User: The target is the putative Se/S carrier protein-like domain-containing protein from Caloramator.

Target sequence: MNVLITFDSTNFAIQCEAVLKQQGIKGNIMPTPREITKSCGISIKIFHDDLEKVKELIKEGKIKVKRLYKFDENKIFEPIE

Starting nanobody, numbered sequentially along the chain: EVQLVESGGGQVETGGSLRLSCQASGSGFSDYEVAWFRQRPGKEREFVATINPSGSNPTYGSSVKGRFTISRDNAKSTVYLQMNSLKPEDTAVYYCYAWLSGDASWGQGTQVTVSS

This is the structural model for those sequences.
């Protein structure tokens, strides 16, 4: 189970990747899936096990994300509220 | 819709250099953000570099930082990837990817092979 992080801009995506690396969280930059509209064309994939750490980074204002989705091998992206 | 064609791939020795081009057709290329991705044998497609429309503030994947340079020439509707100090681990199909306001396009890819 994976989490996709989407962004309003490329700068936010790059800043997020840098923060995740500093925190020891594996984050892979990937193209944003075509069904996800109105977002920057690059996104970040993380393992679901790291979701709570990422939520803390968002709450602390260290990263700015547009939306979080969960997905698995079926590539069906479900929003996380 | 923007169409992208990569070129400049080929075979090169370890330590060598190669320059890839991504030629765009269609209108509005100068407004697109562009990235290079690559797919190494048996691996998932991975991020290589990205460049904004103005050509400033490029960003690189950690495995290529310091060795690869992304640039663009908007008058020629082209993005380049200069690859220096090539290693066998850089062997991959390299893909150009461009996006603007929900519109995104991939090129067909160009093979880079780095021999020892």
């Amino acid at each position: 189970m994976n989490v996709l992080i989407t962004f309003d801009s490329t700068n936010f995506a790059i800043q997020c990747e840098a923060v995740l690396k500093q925190q020891g969280i594996k984050g892979n930059i990937m193209p944003t899936p075509r069904e996800i509209t109105k977002s920057c064309g690059i996104s970040i994939k993380i393992f679901h096990d790291d979701l709570e750490k990422v939520k803390e980074l968002i709450k602390e204002g260290k990263i700015k994300v547009k939306r979080l989705y969960k997905f698995d091998e079926n590539k069906i992206f479900e929003p996380i509220e | 819709e923007v169409q992208l064609v990569e070129s400049g791939g080929g075979q090169v020795e370890t330590g060598g250099s190669l320059r890839l081009s991504c030629q765009a057709s269609g209108s509005g290329f100068s407004d697109y953000e562009v990235a290079w991705f690559r797919q190494r044998p048996g691996k998932e497609r991975e991020f290589v570099a990205t460049i904004n429309p103005s050509g400033s503030n490029p960003t690189y994947g950690s495995s290529v930082k310091g060795r690869f340079t992304i640039s663009r020439d908007n008058a020629k509707s082209t993005v380049y990837l200069q690859m220096n100090s090539l290693k066998p681990e850089d062997t991959a199909v390299y893909y150009c990817y461009a996006w603007l306001s929900g519109d995104a396009s991939w090129g067909q890819g160009t093979q880079v092979t780095v021999s020892s």

Expert: Every structure and binding outcome discussed here comes from computation, not measurement.

User: If we swap in Tyr97→Gly, does the binder hold onto the target any differently?

Expert: Yes, it is predicted to lose hold. Tyr97, in the binder's CDR3, rests against target Pro31 and Gly41 and hydrogen-bonds to the Gly41 backbone. Glycine has no side chain to do either job. The pose shifts, and binder Ala104 loses its backbone hydrogen bond to target Arg34.

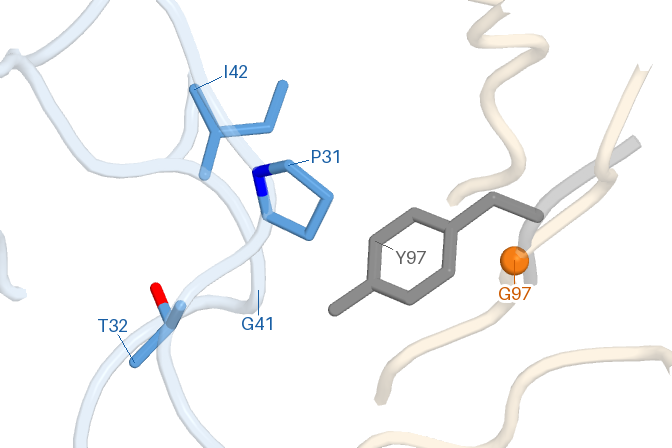
Tyr97→Gly near target Pro31 and Gly41, with the old side chain gray, the new one orange and target residues blue. These views use one predicted model apiece and draw its polar contacts as dashes; the discussion ignores those that don't recur across predictions.

User: Before I order Tyr97→Phe/Trp99→Phe, does it hurt binding?

Expert: Yes, predicted binding suffers badly. Trp99, also in CDR3, normally lies against target Cys40, Gly41 and Ile42. The pair removes Tyr97's hydroxyl and shrinks the ring at 99, but no reliable pose emerges, so neither the new contacts nor each mutation's share of the loss can be judged.

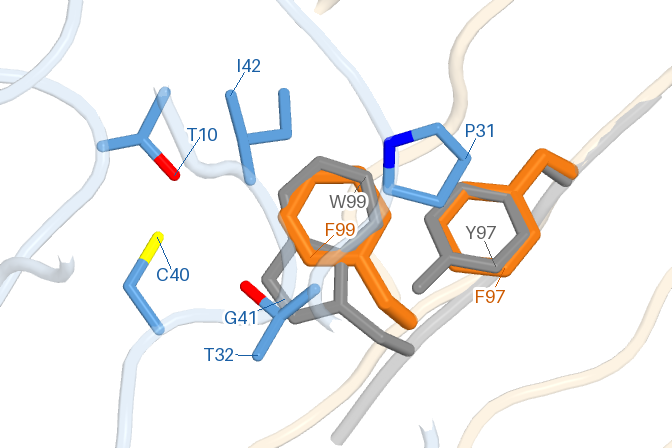
Tyr97→Phe/Trp99→Phe with target Pro31, Cys40, Gly41 and Ile42.

User: Is Tyr97→Met an improvement over the running best?

Expert: No, it is a predicted step backward. Methionine still reaches target Pro31 but gives up the packing and hydrogen bond at Gly41. Hydrophobic bulk alone seems to do only part of tyrosine's job.

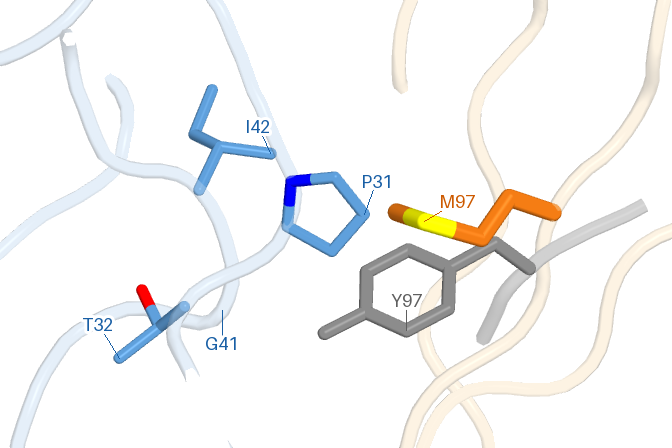
Tyr97→Met with target Pro31 and Gly41.

User: Is the interaction likely to be reinforced by Thr59→Ile/Tyr97→Asp?

Expert: No, likely undermined, and severely. Thr59, in CDR2, originally touches Ile14 on a target helix, but this candidate cannot be placed with confidence. A short, charged aspartate is plausibly a poor replacement for a ring against target Pro31, though the isoleucine may contribute too.

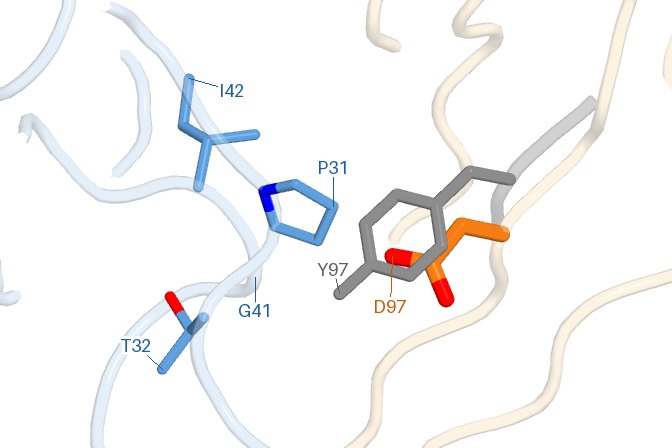
Tyr97→Asp with target Pro31 and Gly41.

User: Quick sanity check on Glu33→Asp: gain, loss, or wash?

Expert: A predicted gain. In CDR1, the shorter aspartate keeps glutamate's hydrogen bond to target Thr10 and now nestles against that residue too. Binder Trp99 also gains a hydrogen bond to Thr10. The closer fit there apparently outweighs losing Trp99's contact with target Cys40 and Ala104's bond to target Arg34. This becomes the running best.

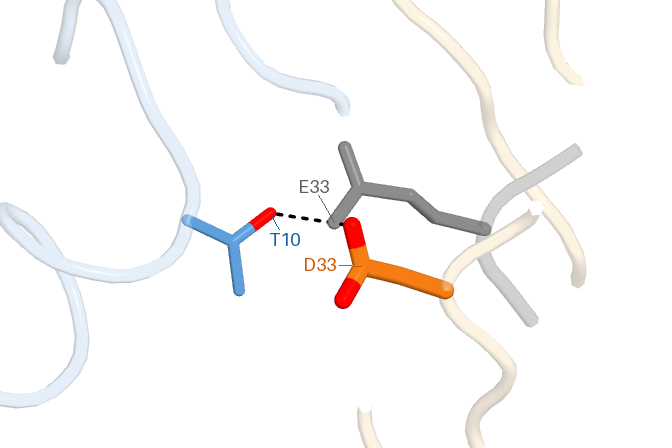
Glu33→Asp with target Thr10.

User: Does adding Asn52→Leu change the binder's hold?

Expert: Yes, it holds on better in the prediction. Asn52, in CDR2, has no consistent contact with the target, whereas leucine lies across Thr10, Asn11 and Ile14, probably burying helix surface that was going unused. Binder Trp99 also regains target Cys40. Leu52 joins Asp33 in the running best.

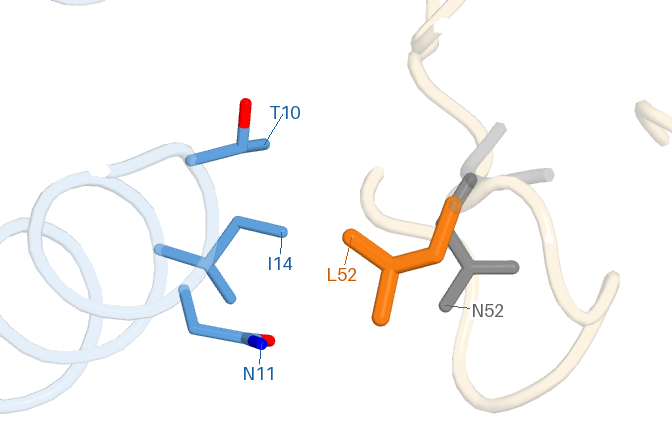
Asn52→Leu with target Thr10, Asn11 and Ile14.

User: Before Trp99→Thr/Gly102→Ser goes on the order sheet, does it hurt binding?

Expert: Yes, modelled binding suffers greatly. Threonine touches target Gly41 and hydrogen-bonds to its backbone, but loses tryptophan's reach to Thr10, Cys40 and Ile42, although binder Tyr97 picks up Ile42. Binder position 102 only grazes the target loop around Ser39 with either residue. The missing indole is the likelier cause, but the pair does not isolate it.

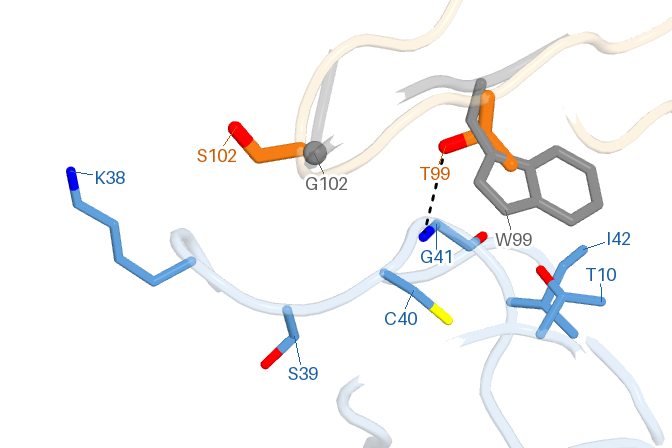
Trp99→Thr/Gly102→Ser with target Thr10, Ser39, Cys40, Gly41 and Ile42.

User: Does Leu100→Asn improve on the running best?

Expert: No, the prediction is a step backward. Neither residue at this CDR3 position engages the target consistently, and binder Thr59 even gains contact with target Ile14. The contacts do not explain the loss.

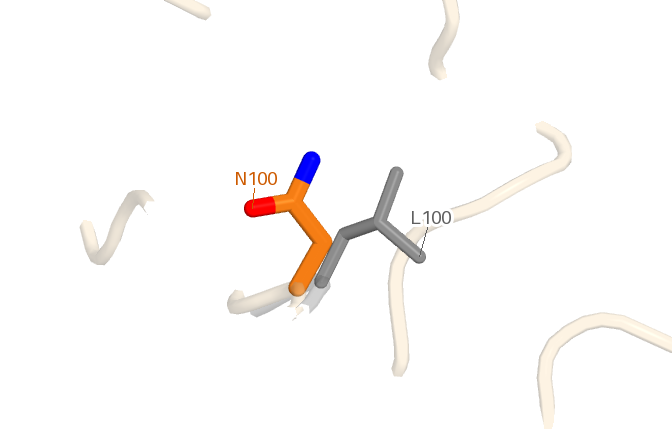
Leu100→Asn, with no target residue near enough to draw.

User: Is Asp33→Ser/Leu52→Val likely to reinforce the interaction?

Expert: No, it is expected to undermine it. Serine keeps the hydrogen bond to target Thr10 but not the packing, and valine reaches Thr10 while losing Asn11 and Ile14. Both side chains are smaller, so thinner coverage of the target helix is a reasonable explanation, with either or both responsible.

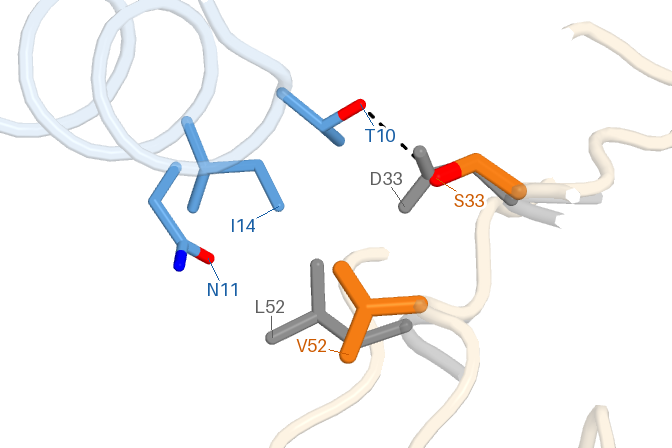
Asp33→Ser/Leu52→Val with target Thr10, Asn11 and Ile14.

User: And Thr59→Ala: gain, loss, or wash?

Expert: A predicted wash. In the running best, Thr59 only brushes target Ile14 and Glu17. Alanine settles against Ile14 with no clear benefit, suggesting that threonine's hydroxyl matters little here. The running best keeps Thr59.

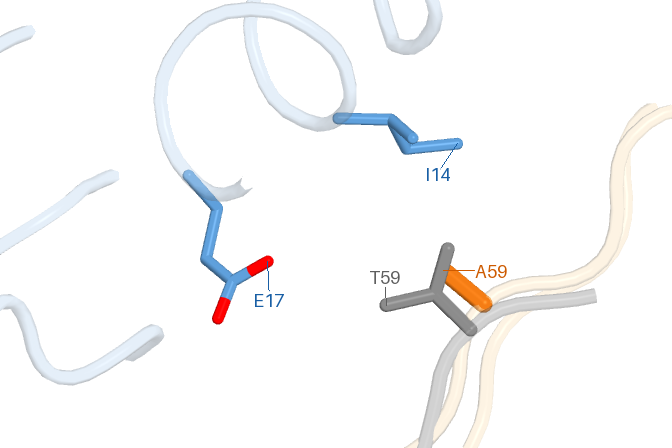
Thr59→Ala with target Ile14 and Glu17.

User: If we swap in Thr59→Arg/Tyr97→Asn, does the hold change?

Expert: Yes, the modelled hold is far weaker. Arginine lies against target Ile14 and forms a salt bridge with Glu17, but asparagine loses Pro31 and the hydrogen bond to Gly41, which it scarcely reaches. Binder Trp99 also leaves target Thr10 and Ile42 while picking up Ser39. Given the earlier results at 97, losing tyrosine probably dominates, and arginine's own effect remains unknown.

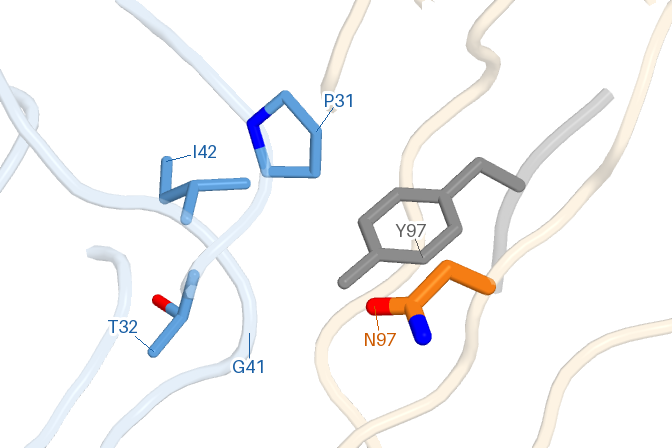
Tyr97→Asn with target Pro31 and Gly41.

User: Would ordering Pro53→Ser/Thr59→Ala cost us any binding?

Expert: No, it is actually predicted to help. Ala59 again sits against target Ile14, while binder position 53 makes no lasting target contact as proline or serine. Since Thr59→Ala alone is neutral, the gain seems to need Ser53, by itself or with alanine. Removing proline might let CDR2 settle differently, but the contacts do not show why it helps. Both mutations enter the running best.

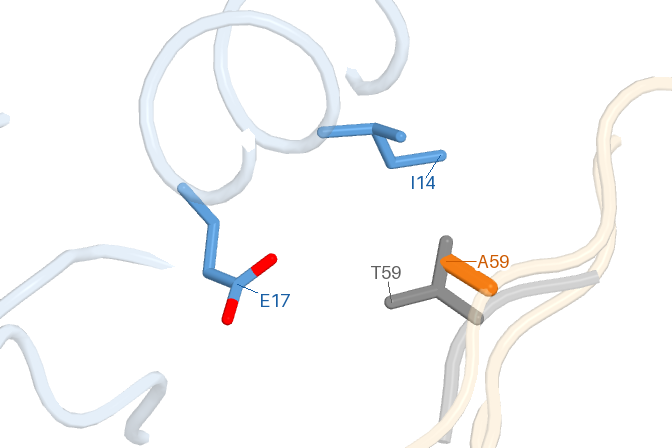
Thr59→Ala with target Ile14 and Glu17.

User: Is Thr50→Val/Leu52→Ile an improvement over the running best?

Expert: Yes, a predicted improvement. The partners stay the same: binder position 50 touches target Ile14, and position 52 touches Thr10 and Asn11. Valine replaces threonine's hydroxyl with a methyl, which should suit nonpolar Ile14, and isoleucine's different branching may fit the helix more snugly. Neither can take sole credit, and both are carried forward.

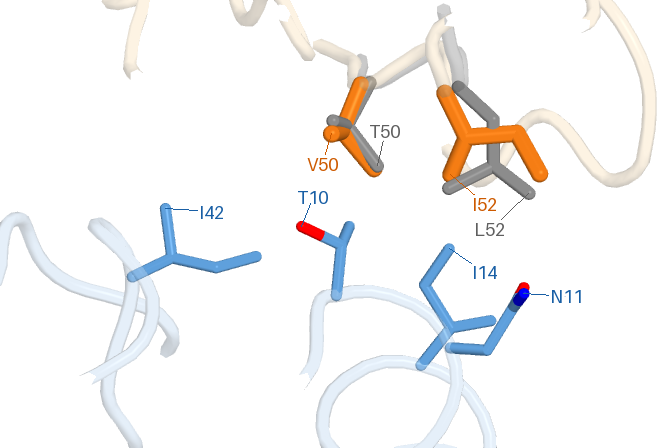
Thr50→Val/Leu52→Ile with target Thr10, Asn11 and Ile14.

User: Is the interaction likely to be reinforced by Asp33→Phe/Val50→Ile?

Expert: No, likely undermined by a wide margin. Isoleucine adds target Ile42 to its Ile14 contact, and phenylalanine still touches Thr10, but cannot hydrogen-bond to it as aspartate does. Binder Trp99 loses its bond to Thr10 too. Binder Asn57, which in the running best hydrogen-bonds to target Asn11 and leans on Ile14, loses both. The added bulk may displace these neighbours.

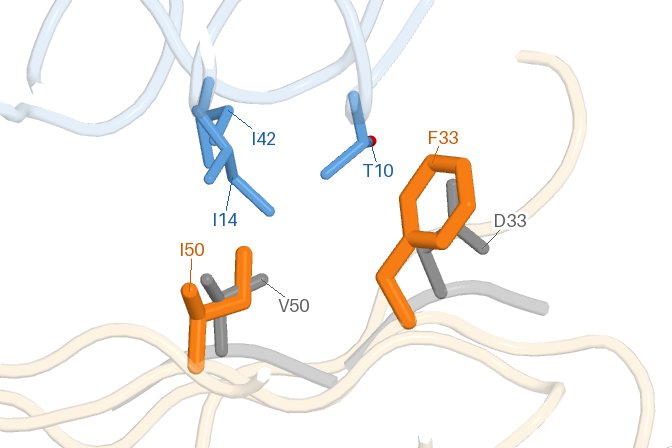
Asp33→Phe/Val50→Ile with target Thr10, Ile14 and Ile42.

User: Quick check on Asp33→Tyr: gain, loss, or wash?

Expert: A large predicted loss. Tyrosine touches target Thr10 but, despite its hydroxyl, does not keep aspartate's hydrogen bond. Binder Asn57 again loses target Asn11 and Ile14, and Ala59 loses Ile14 as well. An aromatic at 33 is enough to do this alone, probably because it crowds the site and pushes CDR2 off the helix.

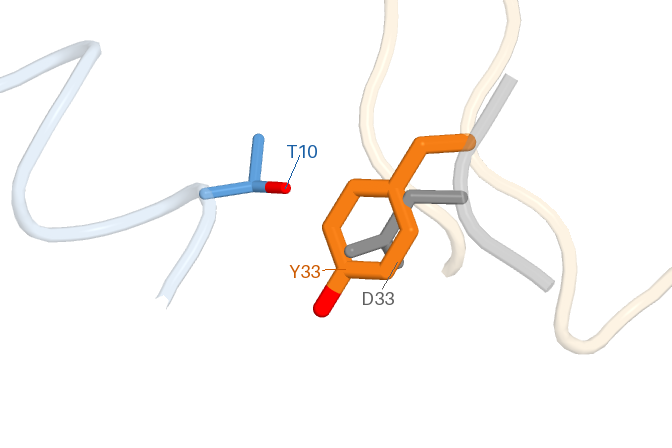
Asp33→Tyr with target Thr10.

User: With Asn57→Tyr/Trp99→Ala, does the binder hold on any differently?

Expert: Yes, it is predicted to lose much of its hold. Tyr57 keeps target Ile14 but drops the hydrogen bond to Asn11. Ala99 only skims Gly41, giving up Thr10, Cys40 and Ile42, and binder Tyr97's new contact with Ile42 does not appear to compensate. Both mutations remove interactions, so the loss cannot be assigned to just one.

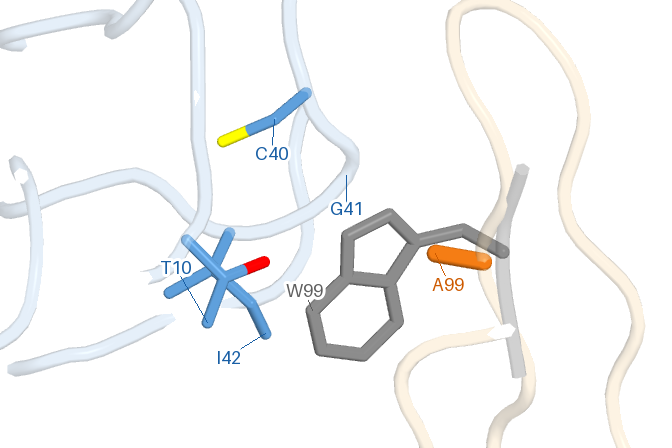
Trp99→Ala with target Thr10, Cys40, Gly41 and Ile42.

User: Which design is best overall, and what does this target want from a binder?

Expert: The best carries Glu33→Asp/Thr50→Val/Asn52→Ile/Pro53→Ser/Thr59→Ala. It is predicted to bind far better than the starting nanobody, with a confidently modelled interface.

Final sequence: EVQLVESGGGQVETGGSLRLSCQASGSGFSDYDVAWFRQRPGKEREFVAVIISSGSNPAYGSSVKGRFTISRDNAKSTVYLQMNSLKPEDTAVYYCYAWLSGDASWGQGTQVTVSS

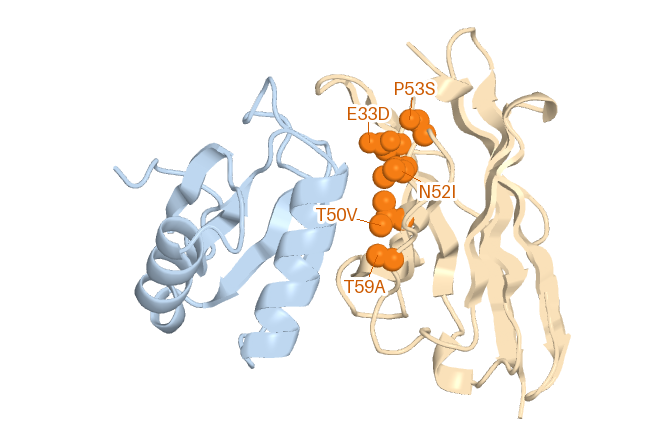
The final complex, with the target pale blue, the binder pale orange and side chains that differ from the start as orange spheres.

The predictions favor keeping the binder's CDR3 aromatics. Tyr97 combines a ring against target Pro31 with a hydrogen bond to the Gly41 backbone, while Trp99 spans from Thr10 to Cys40, Gly41 and Ile42. Every candidate replacing either fares worse, although Trp99 is only ever changed alongside another residue. Binder framework residues Phe37, Phe47 and Trp106 cover the target strand from Ile29 to Pro31, but their importance is untested.

Along the target helix, the predictions favor a short hydrogen-bonding side chain at binder position 33, with aspartate the best tried against Thr10. Around it they favor aliphatic residues: valine at 50, isoleucine or leucine at 52, and alanine at 59 together with serine at 53. Binder Asn57 supplies a polar partner for target Asn11.

They argue against aromatics at 33, shrinking 33 and 52 together, giving up the rings at 97 and 99, and putting asparagine at 100, even though Leu100 has no consistent contact with the target.